Target: Protein-glutamate methylesterase/protein-glutamine glutaminase

Target sequence: MAEANIMIVEDEVLFAKDLKDLLESWGYTVPALVSTGEEAIEKAGEMKPDLVLMDIVLKGGMDGIESADLIRTRFKIPVVYLTAYADDETVQRAKITEPYGYVLKPLEERDLHVTLEIALYMYAKYGVRTKEN

Starting binder sequence: SFYKRLGKEPTDEEVNAILKTLQKYAQITGLTEIMLRALQASDRGDYEEAAEWLEKYYKNAKGLSPKEMREVKEAYEEFAFFLEIAEEKQNQ

All structures and binding outcomes described here were computed rather than measured.

## Mutant 1

N16->I + K20->F altered the binder's first helix. N16 had hydrogen-bonded to target Y100 and touched Y126, while K20 had met Y100 and bonded to the E98 backbone. Predicted affinity was far lower than for the starting design, which remained the running best. No reliable complex emerged. Branched isoleucine or bulky phenylalanine may have fitted poorly beside target Y100.

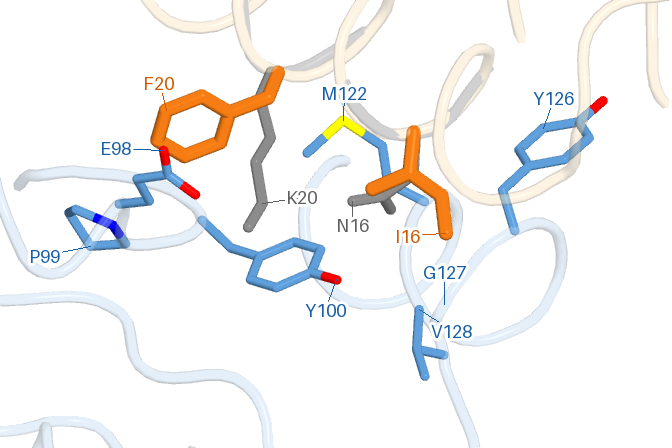
N16->I + K20->F laid onto the earlier pose near target E98, Y100 and Y126, with old side chains gray, new ones orange and target residues blue. In every panel, a dashed line is a polar contact in that particular model; the text counts only contacts that most of the models share.

## Mutant 2

Q27->G + S42->A replaced binder Q27, hydrogen-bonded to target T115 and the Y102 backbone, and binder S42, which grazed target Y121. With these changes, predicted affinity fell sharply. The binder could not be placed with confidence. Glycine cannot supply those bonds and tends to destabilize helices, making it the likelier cause.

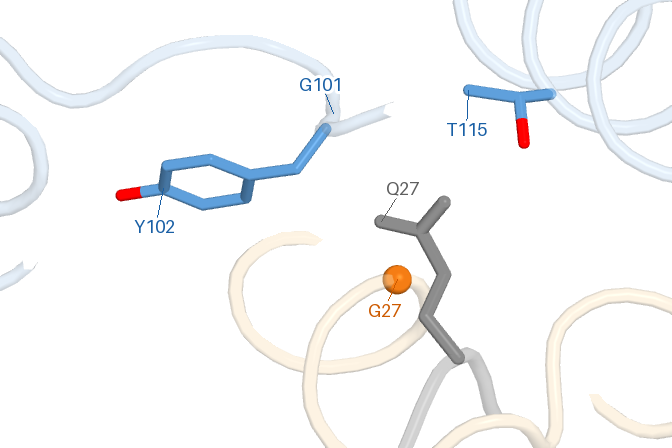
Q27->G beside target G101, Y102 and T115.

## Mutant 3

L36->R + D43->E altered the binder's second helix, where L36 had rested against target V114, E117 and I118, and D43 had touched Y121 and formed a salt bridge with K125. This mutant was predicted to bind far less tightly than the running best. Its placement was uncertain. Glutamate preserved the charge, so arginine on a largely nonpolar patch was the more plausible problem.

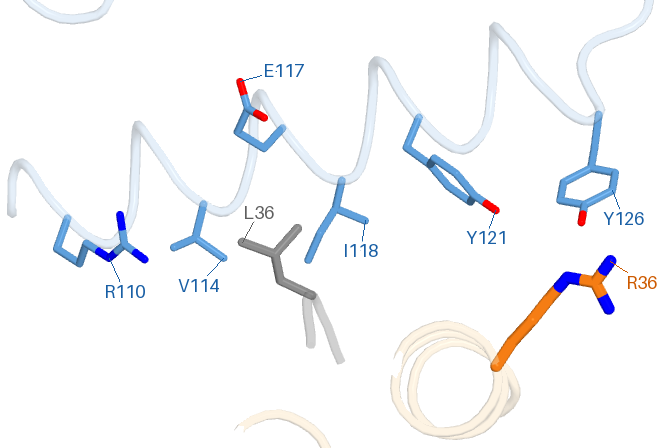
L36->R laid onto the earlier pose near target V114, E117 and I118.

## Mutant 4

L19->Y + S42->L enlarged binder L19, which had lain against target M122 and Y126, and binder S42, at the fringe of target Y121. Introducing the pair greatly lowered predicted affinity. No dependable binding mode was found, and either larger side chain might have crowded the interface.

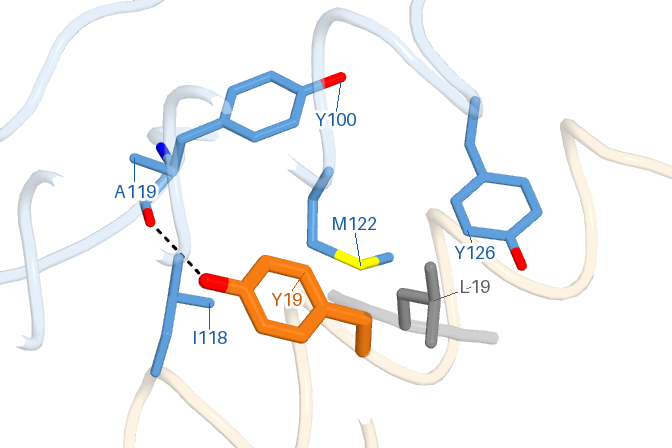
L19->Y near target M122 and Y126.

## Mutant 5

K20->L + L39->F replaced binder K20, which had met target E98 and Y100, and binder L39, seated against target I118 and Y121. With both in place, modelled binding was much weaker than for the running best. The complex was poorly defined. One possibility was that a rigid ring did not fit the space L39 had filled.

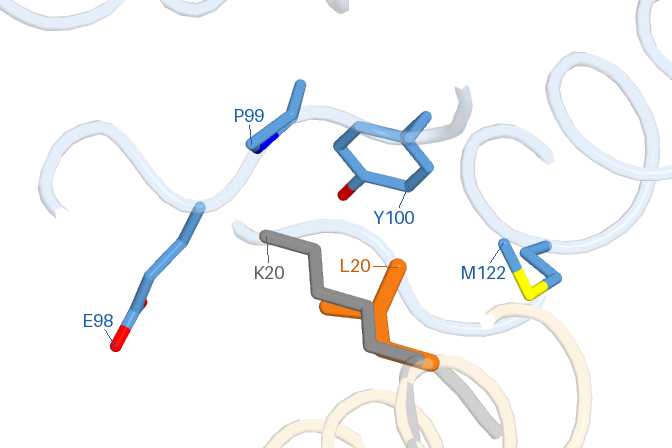
K20->L laid onto the earlier pose near target E98, Y100 and M122.

## Mutant 6

N16->L + M35->F replaced binder N16, which had contacted target Y100 and Y126, and binder M35, which had touched target I118. This binder was expected to bind more avidly than the running best, and both changes were carried forward. L16 gave up the hydrogen bond to target Y100, but kept both tyrosine contacts and reached M122. F35 stayed against target I118. Better nonpolar coverage probably helped, although neither change was tested alone.

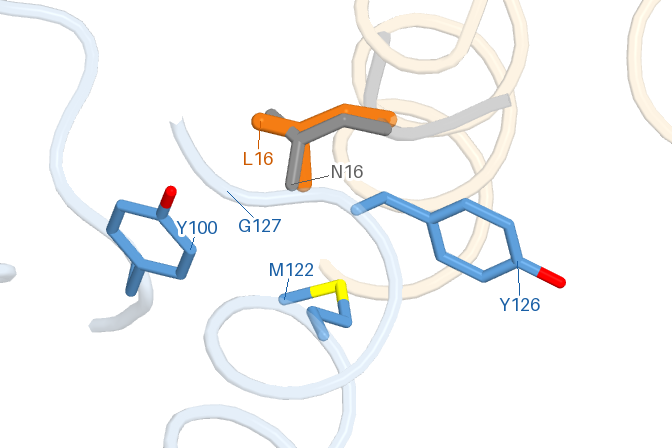
N16->L among target Y100, M122 and Y126.

## Mutant 7

L16->A + L19->Q replaced neighboring binder leucines that together had covered target Y100, M122 and Y126. Computed affinity was far below that of the running best. No trustworthy complex resulted. Shortening one side chain and making the other polar probably stripped this patch of its hydrophobic partners.

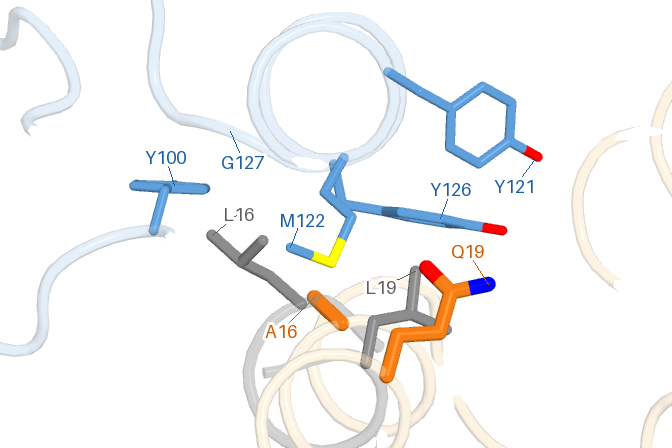
L16->A + L19->Q near target Y100, M122 and Y126.

## Mutant 8

L16->H + L19->K changed the same binder leucines, both in contact with target M122 and Y126. Predicted affinity dropped steeply. H16 retained the leucine's contacts and hydrogen-bonded to target Y100, but K19 touched only M122. Binder V15 also lost target Y126, and binder Q27 its bond to T115. The new bond and a few gains elsewhere apparently could not offset placing polar and charged groups on this hydrophobic surface.

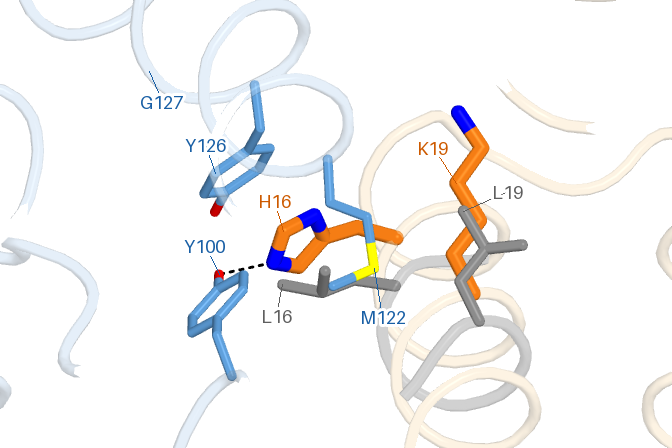
L16->H + L19->K beside target Y100, M122 and Y126.

## Mutant 9

F35->E + L39->I replaced binder residues that had shared target I118, with L39 also meeting Y121. The mutant was predicted to bind much less tightly than the running best. Its position on the target was unresolved. A carboxylate against target I118 was probably costly, and isoleucine's different branching may have contributed.

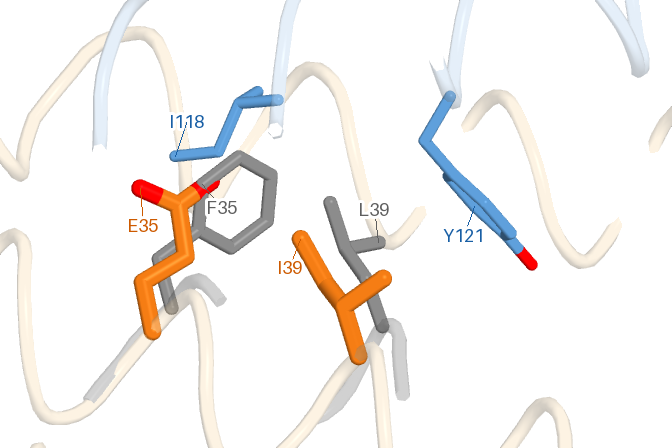
F35->E + L39->I near target I118 and Y121.

## Mutant 10

E33->K + L39->M changed binder E33, which had touched target V114 and paired with R110, and binder L39, against target I118 and Y121. These changes markedly reduced modelled affinity. K33 brought a positive charge close to target R110, while M39 exchanged I118 for M122 and kept Y121. Repulsion in place of a salt bridge was a likely cause, perhaps compounded by the altered packing.

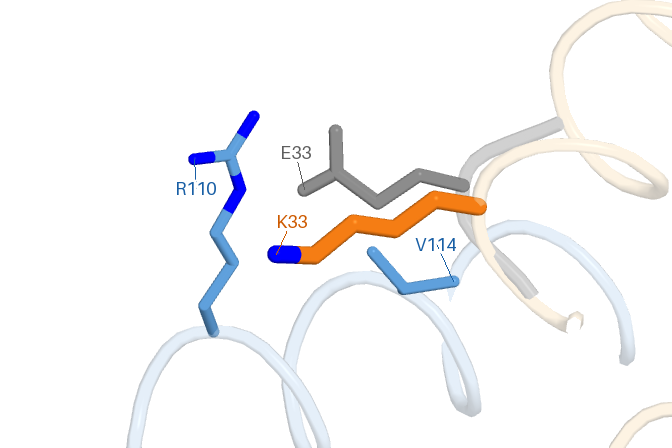
E33->K near target R110 and V114.

## Mutant 11

L39->Y + D43->Q replaced binder residues adjoining target Y121, of which L39 had also touched I118 and D43 had paired with K125. Predicted binding was far weaker than for the running best. No convincing complex formed. As in mutant 5, an aromatic ring at binder position 39 may have been too bulky.

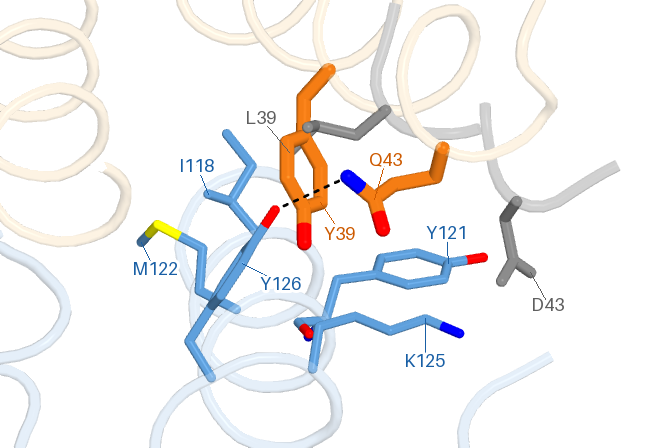
L39->Y + D43->Q near target I118, Y121 and K125.

## Mutant 12

L39->V + D43->R changed the same binder pair, which had contacted target I118, Y121 and K125. This binder was expected to bind about as avidly as the running best, which was retained. The binder shifted: V39 met target E117 and I118, and R43 formed a salt bridge with E117 while touching L120 and Y121. Binder L16 and L19 both lost target Y126, and L19 moved from M122 to I118 and Y121. The new contacts seemed to balance the losses.

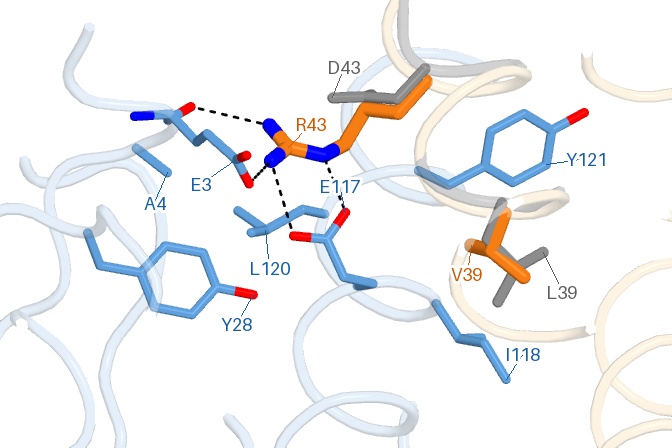
L39->V + D43->R near target E117, I118, L120 and Y121, with the old binder laid onto the new pose.

## Mutant 13

K20->L + F79->Y replaced binder K20, which had touched target Y100 and M122 and bonded to the E98 backbone, and binder F79, which had no consistent target contact. Predicted affinity was higher than that of the running best, and both changes were kept. L20 lay against target Y100 and M122 without the bond, and Y79 just reached Y121. Binder Q27 gained target G101, while binder D43 lost its salt bridge to K125.

Leucine plausibly extended the hydrophobic face, though Y79 may have shared the credit. Because mutant 5 also carried K20->L, its poor result now pointed toward L39->F.

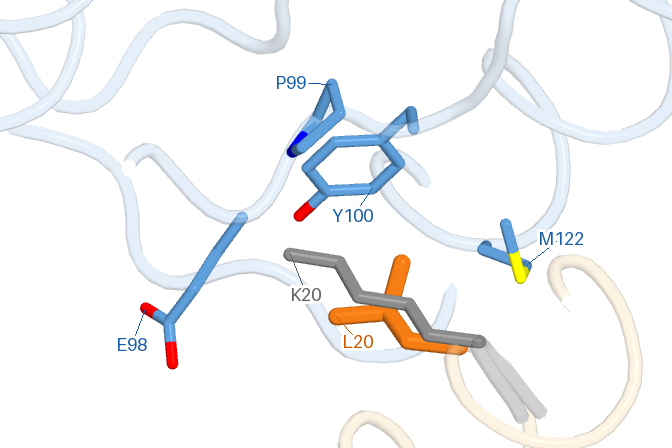
K20->L near target E98, Y100 and M122.

## Mutant 14

L16->F + L39->V replaced binder L16, against target Y100, M122 and Y126, and binder L39, against target I118 and Y121. Modelled affinity fell substantially. F16 lost target Y126, V39 lost I118, and binder L20 and Q23 both left M122. The hydrophobic fit probably depended on shape, and valine here lacked the R43 that had accompanied it in mutant 12.

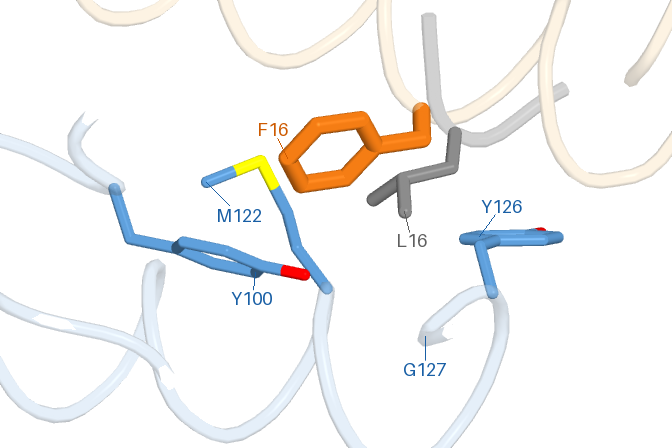
L16->F near target Y100, M122 and Y126.

## Mutant 15

D43->N + F82->L changed binder D43, beside target Y121, and F82, which had reached target Y126 from the binder's fourth helix. The mutant was predicted to bind less tightly than the running best. N43 still touched target Y121, but L82 made no lasting contact, and binder Q27 lost target G101 and its bond to T115. The smaller side chain at 82 probably left target Y126 less covered.

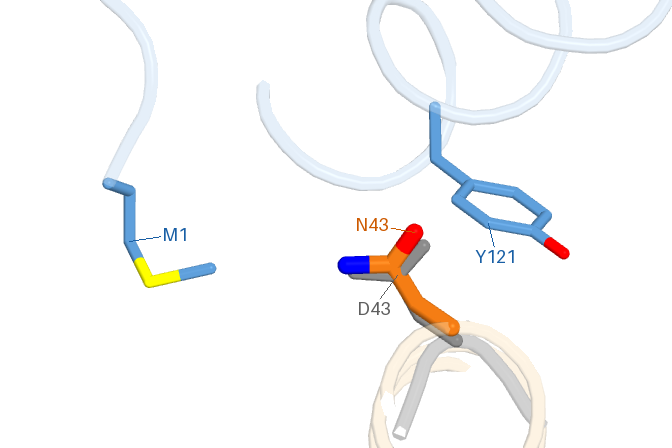
D43->N near target M1 and Y121.

## Mutant 16

D12->Y + L20->S replaced binder D12, against target Y126, and binder L20, against target Y100 and M122. Introducing them lowered predicted affinity considerably. Y12 kept the Y126 contact, whereas S20 lost target Y100 and only brushed M122. Serine was probably too short to cover the surface that both lysine and leucine had reached.

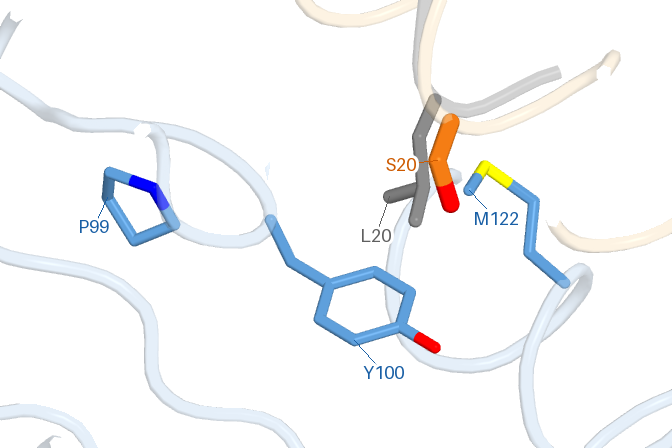
L20->S near target Y100 and M122.

## Mutant 17

E33->D + Y79->L changed binder E33, which had lain along target R110 in a salt bridge, and binder Y79, in marginal contact with target Y121. Computed binding was weaker than for the running best. D33 kept the salt bridge but not the packing, L79 had no persistent contact, and binder F82 lost target Y126. Aspartate's shorter reach may have mattered, as may the loss of a ring that perhaps positioned F82.

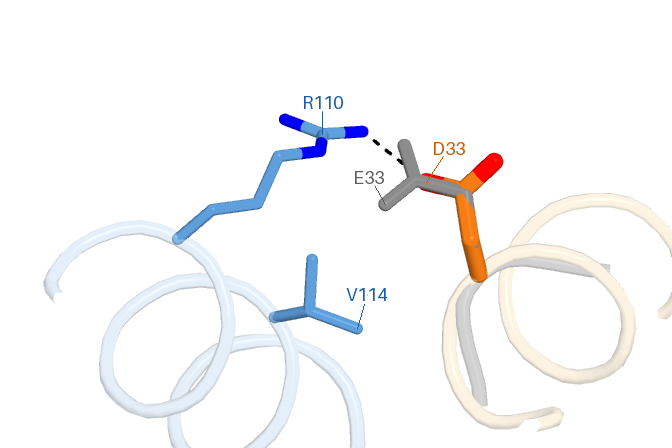
E33->D near target R110 and V114.

## Mutant 18

T32->Y + F82->R replaced binder T32, lightly touching target D111, V114 and I118, and binder F82, against target Y126. This binder was expected to bind far less avidly than the running best. Y32 settled against target D111 and V114, but R82 only skimmed Y126. Losing the aromatic contact was a plausible cause, although these modest differences did not fully explain so large a drop.

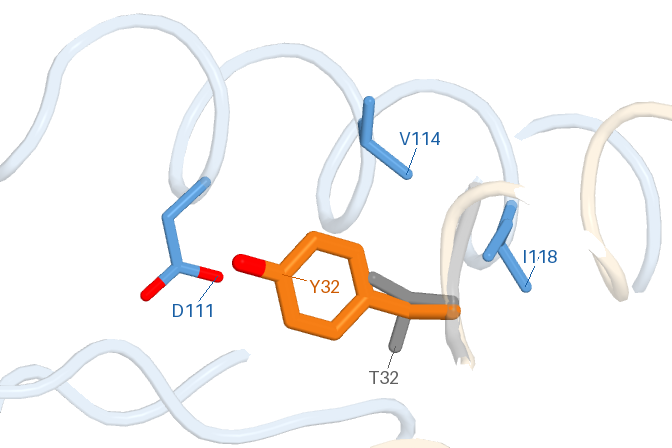
T32->Y near target D111, V114 and I118.

## Final design

The best design overall was mutant 13, which carried N16->L + K20->L + M35->F + F79->Y. It was predicted to bind better than the starting design, through a confidently modelled interface.

Final binder sequence: SFYKRLGKEPTDEEVLAILLTLQKYAQITGLTEIFLRALQASDRGDYEEAAEWLEKYYKNAKGLSPKEMREVKEAYEEYAFFLEIAEEKQNQ

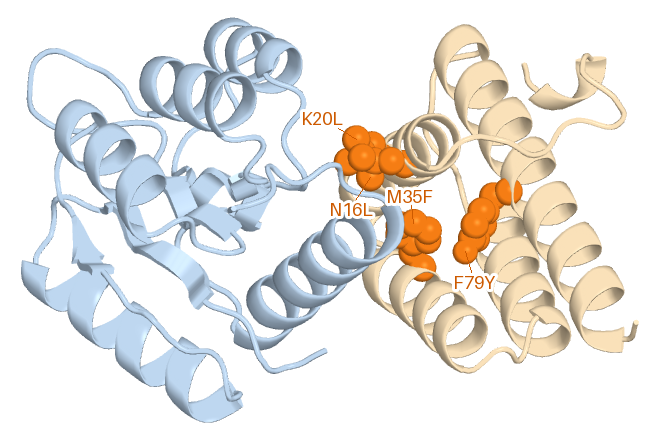
The final complex, with the target pale blue, the binder pale orange and side chains that differ from the start as orange spheres.

## What the predictions favored

The predictions favored close-fitting hydrophobic side chains on two adjoining target patches. Binder leucines at 16, 19 and 20 covered target Y100, M122 and Y126, with F82 also meeting Y126. Binder F35, L36 and L39 covered the target helix around V114, I118 and Y121. Binder Y79 accompanied an improvement but made little direct contact.

At the edges, the predictions favored glutamine at binder position 27, bonding to target T115 and the Y102 backbone, and glutamate at 33, opposite target R110. The hydrogen bonds from binder 16 and 20 and the salt bridge from 43 appeared dispensable.

The features to avoid were charge at binder 19, 35, 36 or 82, lysine at 33, glycine at 27, very small residues at 16 or 20, and aromatic rings at 16, 19, 20 or 39. Because every mutant combined two changes, these preferences for individual positions remained inferences.